User: What is the starting design, and how does it sit on its target?

The target is a PAAR repeat-containing protein from the Burkholderia cepacia complex: MKRPICVGDATTHGGVVKTASSTFDLDGRKVALLHDVVSCPEHGDNPIMECGEGYSEGGRKWVVHRCRTRCGSQVIASSTGMKIA

The binder is a nanobody, numbered sequentially along its chain: QVQLQQSGGGLVQAGGSLRLSCAASGRTLDDYLVGWFRQAPGKEREFVGGILWSVGATTYADSVRGRFTISRDDAKATVYLQMNSLKPEDTAVYYCATDRDKRLWPDPKGNWIWGQGTQVTVSS

Predicted structure:
């Protein structure tokens, strides 16, 4: 499984993951689900449009490292946010 | 098939601590979500918390958040529930369970594989 994305993780456009709708915590931060929101200095707030395989909560799958957002950025997992990293 | 064997539990004074264990056998837990549930007398089984084995992400019911911690030992294929600051309302039979259908989390109506249950009694 690729590294999960949590609230506060960066985007390749200089934004951050603003929302994380899951109940799951990884090293003190909530895991993001498909359609959670990122900020973007260039494009404004927009949703994450890709997700990982396997896990979902309430019908929404977990977002993982390098999933794309609507504005074309990618979310980047913190290496310190993974317990097994 | 995975099989779950529970251990731990017992009687403890309010404010005390206990650790429950849930050992898995039969297959790896790579993609398994392992949950803890509890059932007090006359009540429905309720979710306590869970861990996604592959990455160690955890979730907790609000009633236990900050007091209970779930962890794992990969070498022993074992999930632990560390229960601190126990209260009389934590008295219940505790069950570990694993879910083959990850889309139904944390719905107790899913195809769970259940451990045998462990009594925890917290005296005031």
């Amino acid at each position: 499984m690729k590294r999960p994305i949590c609230v506060g993780d960066a985007t390749t456009h200089g934004g951050v993951v603003k929302t994380a709708s899951s109940t799951f915590d990884l090293d003190g931060r909530k895991v993001a689900l498909l359609h959670d929101v990122v900020s973007c200095p260039e494009h404004g707030d927009n949703p994450i449009m890709e997700c990982g395989e396997g896990y979902s909560e309430g019908g929404r799958k977990w977002v993982v490292h390098r999933c794309r957002t609507r504005c074309g950025s990618q979310v980047i997992a913190s290496s310190t946010g993974m317990k097994i990293a | 098939q995975v099989q779950l064997q529970q251990s731990g539990g017992g009687l403890v004074q309010a404010g005390g601590s206990l650790r429950l264990s849930c050992a898995a056998s039969g297959r790896t837990l790579d993609d398994y979500l392992v949950g803890w549930f509890r059932q007090a007398p006359g009540k429905e089984r309720e979710f306590v918390g869970g861990i996604l084995w592959s990455v160690g992400a955890t979730t907790y019911a609000d009633s236990v958040r900050g007091r209970f911690t779930i962890s794992r030992d990969d070498a022993k294929a074992t999930v632990y529930l560390q229960m601190n600051s126990l209260k009389p309302e934590d008295t219940a039979v505790y069950y570990c369970a694993t879910d083959r259908d990850k889309r139904l989390w944390p719905d107790p109506k899913g195809n769970w594989i259940w451990g045998q249950g462990t009594q925890v009694t917290v005296s005031s």

Model: The structures and binding effects discussed here are a model's estimates, not measurements. The nanobody sits against target loops. Its Leu33 in CDR1, Leu52, Val55 and Ala57 in CDR2, and Trp105 in CDR3 share a patch formed by target Phe24, Tyr55 and Trp62. Binder Thr58 pairs backbones with target Asp25, and binder Thr59 hydrogen-bonds to target Thr23. Binder Arg65 and Arg103 lie near like charges, target Lys30 and Lys61 respectively.

User: Taking that as the reference, should K102G/R103E/W105D/P106F be avoided?

Model: No, it boosts predicted binding. In CDR3, Glu103 removes the like-charge pairing and hydrogen-bonds to target Ser56 and the Gly58 backbone. Binder Gly102 and Leu104 both pair backbones with target Ser56. Binder Asp105 gives up tryptophan's contacts, but Phe106 and Leu104 now cover target Phe24. The loop seems to fit better as a whole, and this mutant becomes the reference.

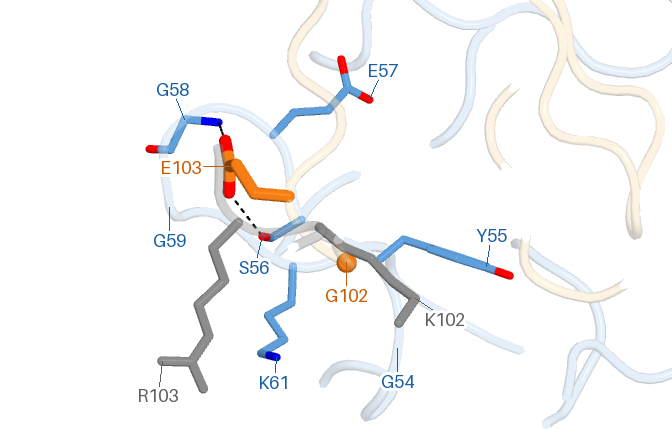
R103E and K102G beside target Gly54 to Gly59 and Lys61, with old side chains gray, new ones orange and target residues blue. Each close-up shows one of several predicted models, with close polar atoms joined by dashes; a bond that most other predictions lack is treated as absent in the text.

User: Is the nanobody a worse binder after L52R/G102L/F106I?

Model: Yes, it is predicted to bind far worse, and cannot be placed reliably. Binder Leu52 normally rests against target Tyr55 and Trp62, and Phe106 against target Phe24. Burying arginine's charge in that patch is plausibly costly, though the other replacements may contribute.

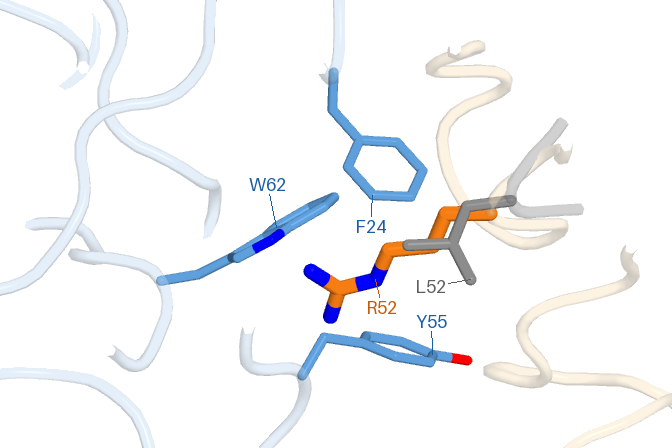
L52R with target Phe24, Tyr55 and Trp62.

User: Might S54A/G102K/G110L be expected to bind more poorly?

Model: No; the prediction is better binding. Binder Lys102 keeps the backbone bond to target Ser56 and adds contact with target Gly54 and Tyr55. That may outweigh the hydrogen bond to target Tyr55 lost with binder Ser54. Binder Leu110 makes no lasting contact, so its role is unclear. All three carry forward into the reference.

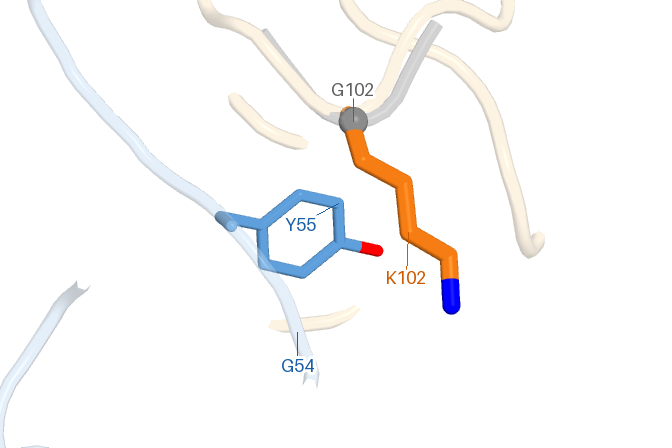
G102K with target Gly54 and Tyr55.

User: Report the expected outcome of L33V/L104F/F106K.

Model: Likely greatly impaired relative to the reference. Binder Phe104 keeps its backbone bond but loses leucine's contacts with target Tyr55 and Trp62. Binder Val33 shifts from target Phe24 to Tyr55, and Lys106 also leaves that phenylalanine. Poorer nonpolar coverage of the aromatic patch is a likely cause.

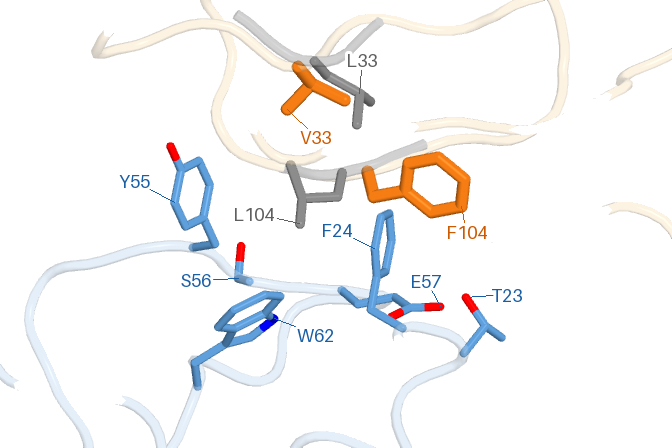
L104F and L33V with target Phe24, Tyr55, Glu57 and Trp62.

User: Should L52I/E103H/L104Q be avoided?

Model: Yes, predicted binding drops sharply. Binder Ile52 still reaches the aromatic patch, but His103 loses glutamate's hydrogen bonds to target Ser56, Gly58 and Gly59. Polar Gln104 leaves the patch for target Gly54, and both CDR3 backbone bonds to target Ser56 disappear, suggesting that the loop has lost its anchoring.

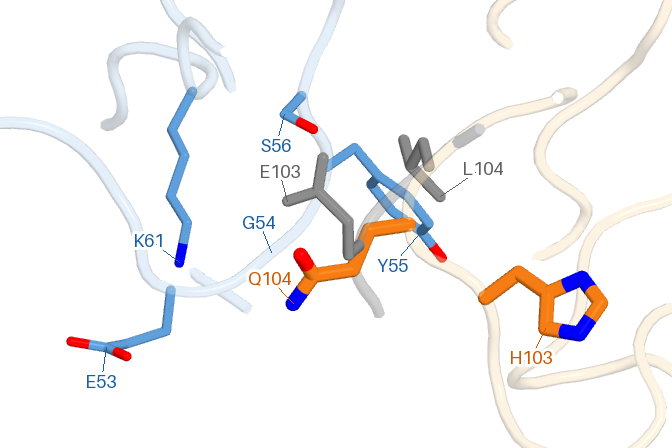
L104Q and E103H near target Gly54, Tyr55 and Ser56, with the old binder laid onto the new pose.

User: Does A54S/E103D/F106P/K109G make it a worse binder than the reference?

Model: Yes, much worse in the model. Binder Asp103 keeps the charge but only grazes target Ser56, perhaps being too short to reach the backbone beyond. Binder Pro106 loses the ring contact with target Phe24. Binder positions 54 and 109 have little or no contact before or after.

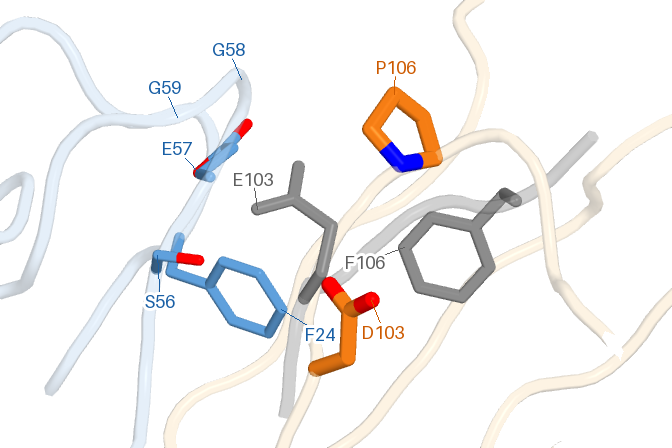
E103D and F106P with target Phe24 and Ser56 to Gly59.

User: Might A57L/T59N/K102W bind more poorly?

Model: Yes, far poorer binding is expected, and no dependable complex emerges. In the reference, binder Ala57 and Thr59 touch target Phe24, Thr59 bonds to the target Thr23 backbone, and Lys102 lies along target Tyr55. Larger side chains may crowd these sites, but the culprit cannot be identified.

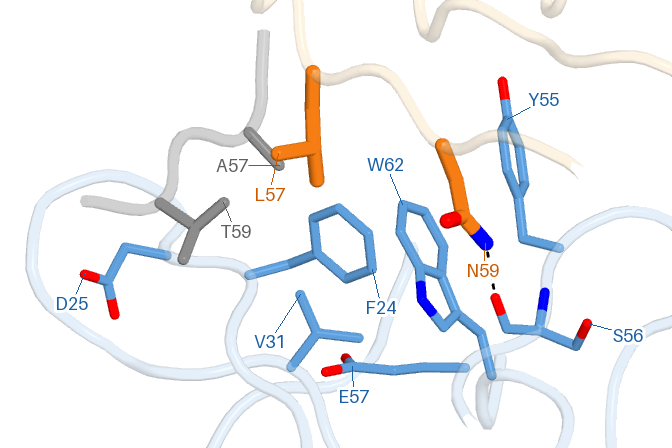
A57L and T59N with target Phe24, Asp25 and Trp62.

User: What is the expected outcome of L33K/L52Y/A54T/L104I?

Model: Likely severely impaired. Binder Tyr52 still meets the aromatics, but Lys33 loses target Phe24, Thr54 sits clear, and Ile104 loses all of leucine's contacts. Binder Glu103 also drops its bonds to target Ser56 and Gly58. Since isoleucine is nonpolar too, shape may matter at 104, though the other replacements cloud that inference.

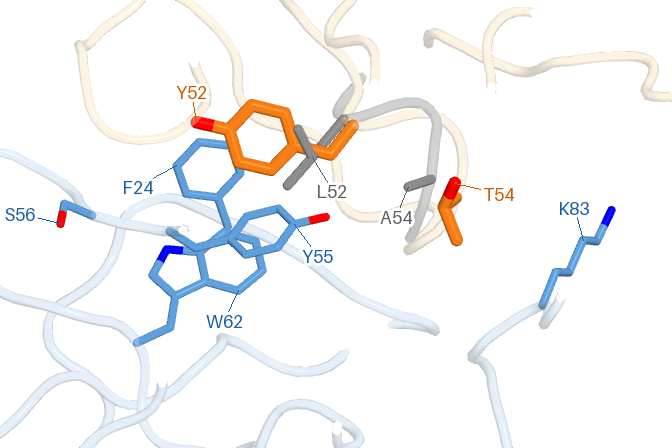
L52Y and A54T with target Phe24, Tyr55, Trp62 and Lys83.

User: Should K102L/E103D be avoided?

Model: Yes, modelled binding falls steeply. Binder Leu102 reproduces lysine's contacts with target Gly54, Tyr55 and Ser56, whereas Asp103 loses glutamate's hydrogen bonds. That points toward the shorter acid as the problem: its carboxylate presumably falls short of the target backbone at Gly58 and Gly59.

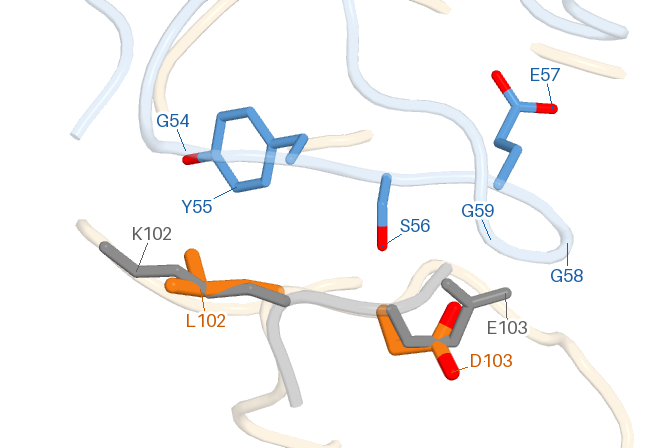
E103D and K102L along target Gly54 to Gly59.

User: Is it a worse binder after D101A/K102G?

Model: No, it is predicted to bind better. Binder Asp101 has no stable contact, whereas Ala101 sits against target Tyr55, whose ring may prefer a methyl group to a carboxylate. Binder Gly102 gives up lysine's contacts with target Gly54 and Tyr55 but keeps the backbone bond to Ser56. This mutant is the new reference.

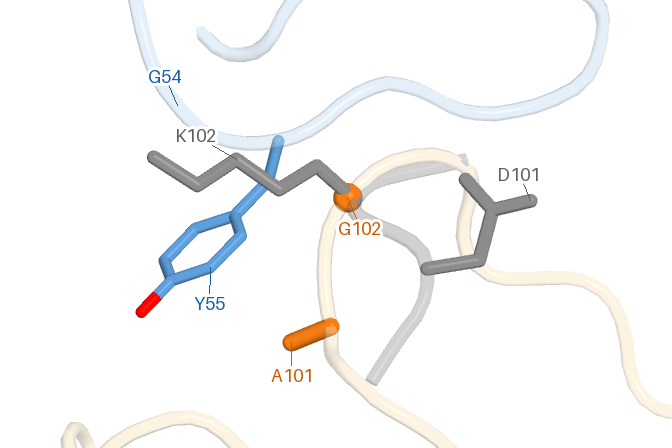
K102G and D101A with target Gly54 and Tyr55.

User: Might L52F/W53I/A57I/L104F bind more poorly?

Model: Yes, much poorer binding is expected, with no trustworthy placement. Binder Trp53 has no direct contact to lose, but Leu52, Ala57 and Leu104 all lie on the aromatic patch. Enlarging all three could overfill it.

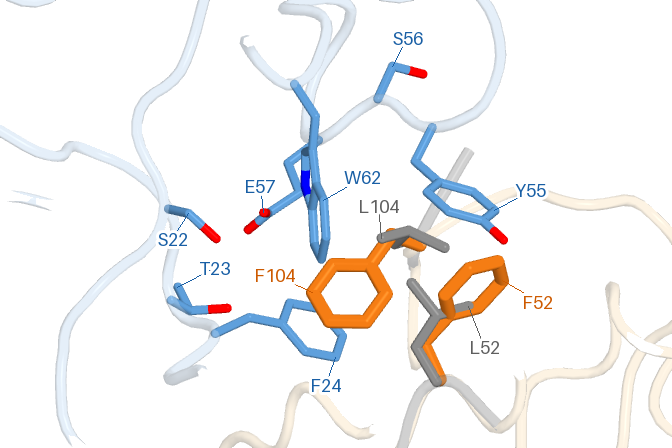
L104F and L52F with target Phe24, Tyr55 and Trp62, with the mutant laid onto the reference pose.

User: Report the expected outcome of V55T/G102E/L104T.

Model: Likely heavily impaired, although binder Glu102 gains a salt bridge to target Lys61. Binder Thr55 moves from target Leu26 to Met1 and Trp62, while Thr104 adds a hydrogen bond but loses target Glu57 and Trp62. Binder Leu33 and Ala101 lose their contacts too. The polar gains apparently cannot repay the lost nonpolar fit.

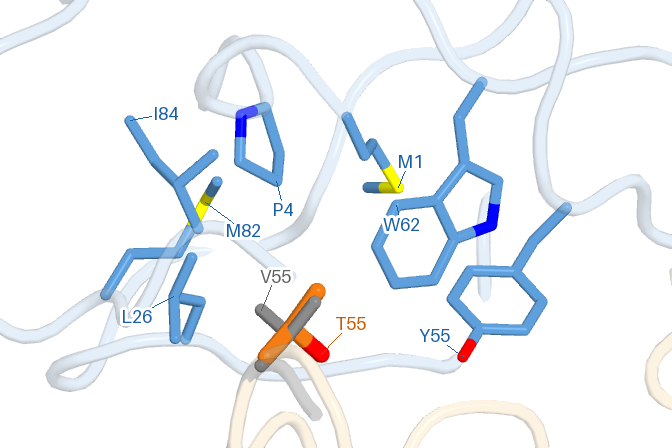
V55T with target Met1, Leu26 and Trp62.

User: Should A57I/F106Y be avoided?

Model: Yes, predicted binding collapses, and the position of the nanobody becomes uncertain. Binder Ala57 normally fits against target Phe24 and Leu26, where branched isoleucine may lack room. The hydroxyl added to binder Phe106, another partner of target Phe24, could also interfere.

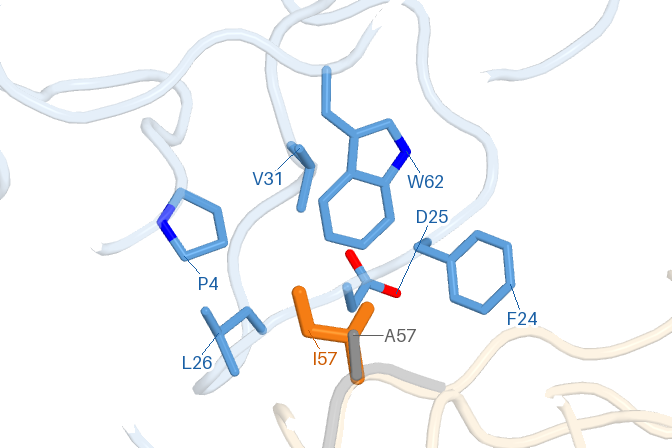
A57I with target Phe24, Asp25 and Leu26, with the mutant laid onto the reference pose.

User: Is it a worse binder after L33I/A54G/T59R/F106I?

Model: Yes, the model has it binding worse. Binder Ile33 keeps target Phe24, and Gly54 loses only glancing contacts. Binder Arg59 still bonds to target Thr23, but no longer to its backbone, and Ile106 fails to reach target Phe24. Either of those last losses could explain the decline.

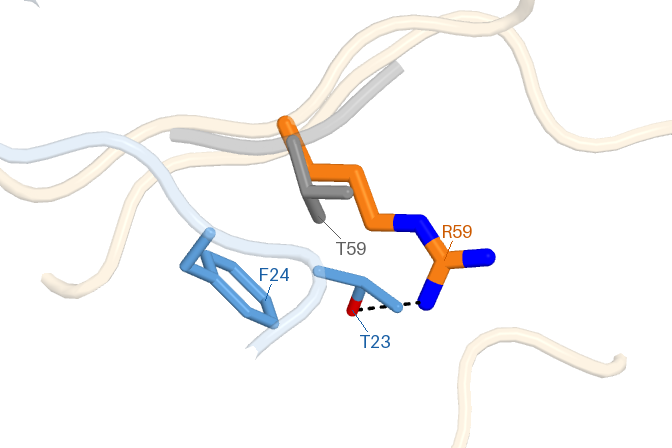
T59R with target Thr23 and Phe24.

User: Might L52F/L104V bind more poorly?

Model: Yes, far poorer binding is expected. Binder Phe52 adds contact with target Phe24, but Leu33 loses it. Binder Val104 keeps the backbone bond yet no longer reaches target Tyr55 or Trp62. A bigger ring at 52 seemingly cannot make up for a shorter side chain at 104.

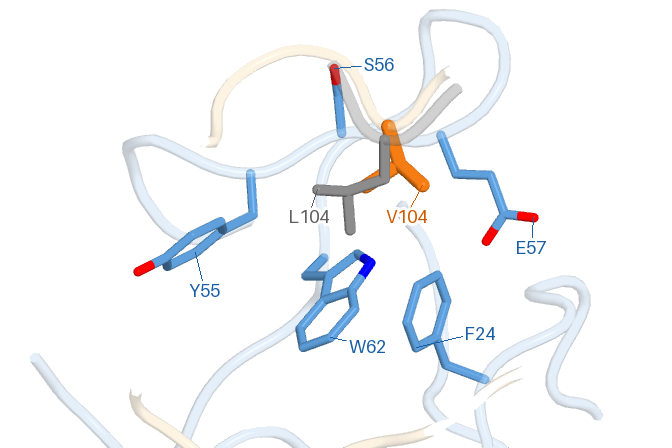
L104V with target Phe24, Tyr55, Ser56, Glu57 and Trp62.

User: What outcome is expected for L52Y/E103Q/L104P/F106R?

Model: Likely greatly impaired. Binder Tyr52 stays on target Tyr55 and Trp62, but Gln103, Pro104 and Arg106 all disengage, and Gly102 loses its bond to target Ser56. Proline has no backbone amide hydrogen to donate, which may help undo the pairing.

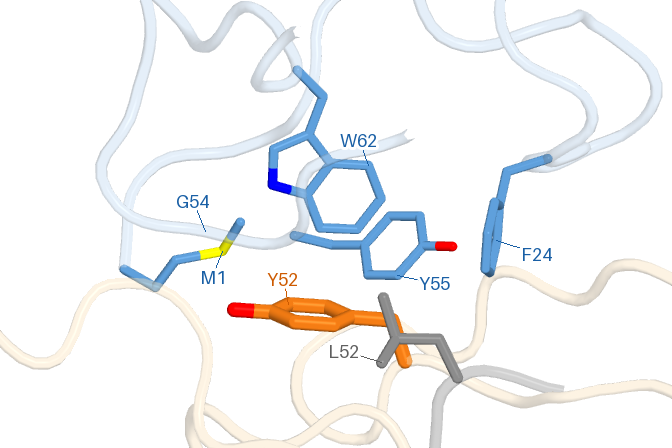
L52Y with target Met1, Phe24, Tyr55 and Trp62.

User: Should L52W/G56V/A57G/G102A be avoided?

Model: Yes, computed binding drops drastically, leaving no credible arrangement to inspect. Tryptophan may crowd the site of binder Leu52, and Gly57 removes the methyl group facing target Phe24 and Leu26. Replacing binder Gly56, beside target Leu26, and Gly102 could also restrict the loops' backbones.

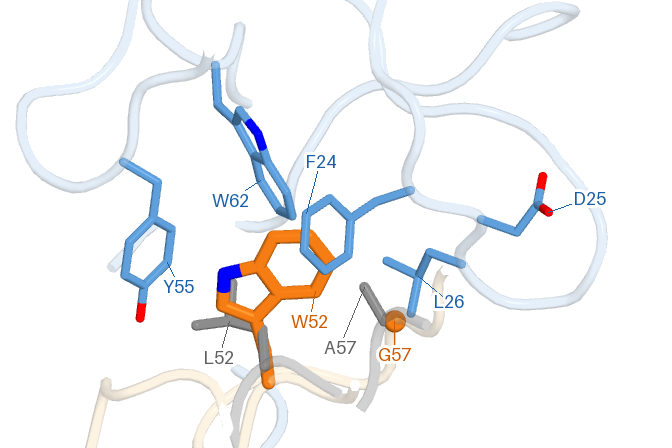
L52W and A57G with target Phe24, Leu26, Tyr55 and Trp62, with the mutant laid onto the reference pose.

User: Is it a worse binder after A57F/L104K?

Model: Yes, far worse by prediction, again without a reliable placement. A ring replaces small binder Ala57 beside target Phe24 and Leu26, and a charge replaces binder Leu104 among the target's aromatics. Either crowding or charge burial could be responsible.

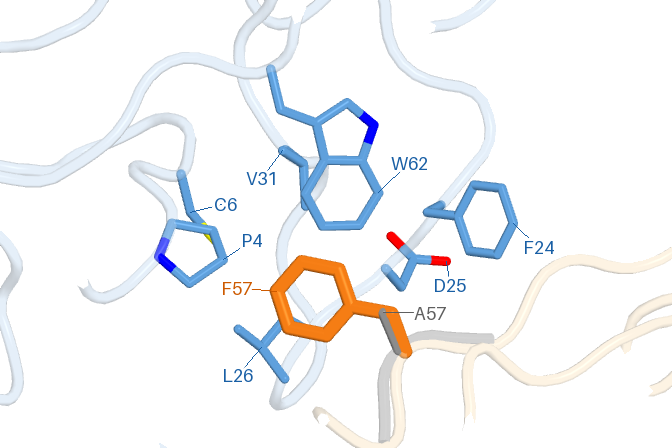
A57F with target Phe24, Leu26 and Trp62, with the mutant laid onto the reference pose.

User: Might G102L/E103D bind more poorly?

Model: Yes, poorer binding is expected. Binder Leu102 keeps its backbone bond and gains target Gly54 and Tyr55. Binder Asp103 bonds to target Ser56 this time, but still misses Glu57 and the backbone of Gly58 and Gly59, again suggesting that glutamate's length matters.

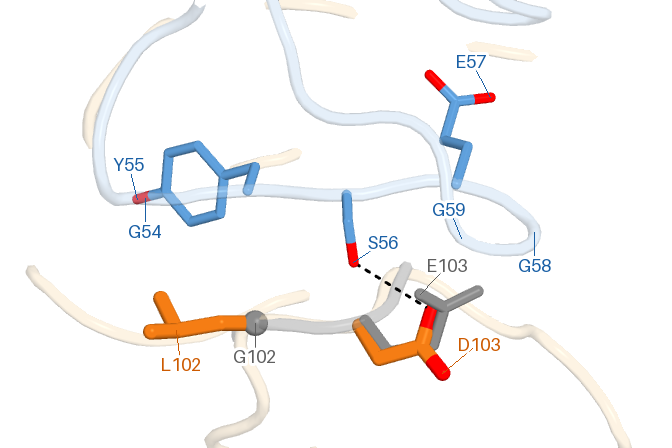
E103D and G102L along target Gly54 to Gly59.

User: Which design comes out best, and what does this target want?

Model: The best carries S54A/D101A/K102G/R103E/W105D/P106F/G110L, with a confidently modelled interface and far better predicted binding than the start: QVQLQQSGGGLVQAGGSLRLSCAASGRTLDDYLVGWFRQAPGKEREFVGGILWAVGATTYADSVRGRFTISRDDAKATVYLQMNSLKPEDTAVYYCATDRAGELDFDPKLNWIWGQGTQVTVSS

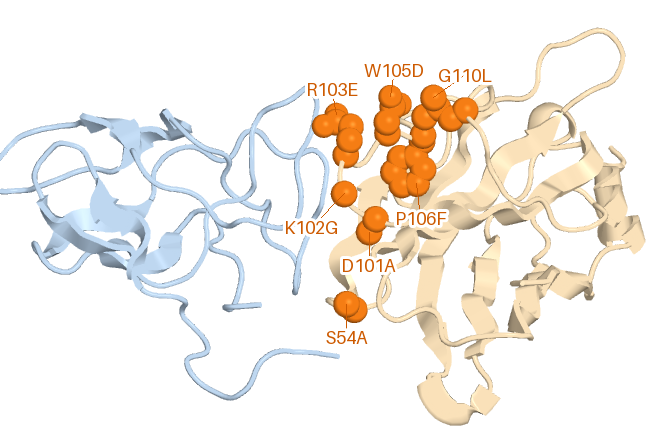
The final complex, with the target pale blue, the binder pale orange and side chains differing from the start as orange spheres.

Because replacements come in groups, single-position preferences remain inferences. The predictions favor closely fitted nonpolar side chains around target Phe24, Tyr55 and Trp62. Binder Leu104 touches all three, supported by Leu33, Leu52, Ala101 and Phe106, while binder Val55 and small Ala57 cover target Leu26.

They also favor hydrogen bonds flanking that patch. Binder Thr58 and Thr59 hold target Asp25 and Thr23, and the backbones of binder 102 and 104 pair with target Ser56. Glycine and lysine both serve at 102, while binder 103 does best as glutamate, long enough to reach the target backbone at Gly58 and Gly59.

The predictions argue against enlarging binder Ala57, shortening Glu103, replacing Leu52, Leu104 or Phe106 even with similar residues, and putting charged side chains into the aromatic patch.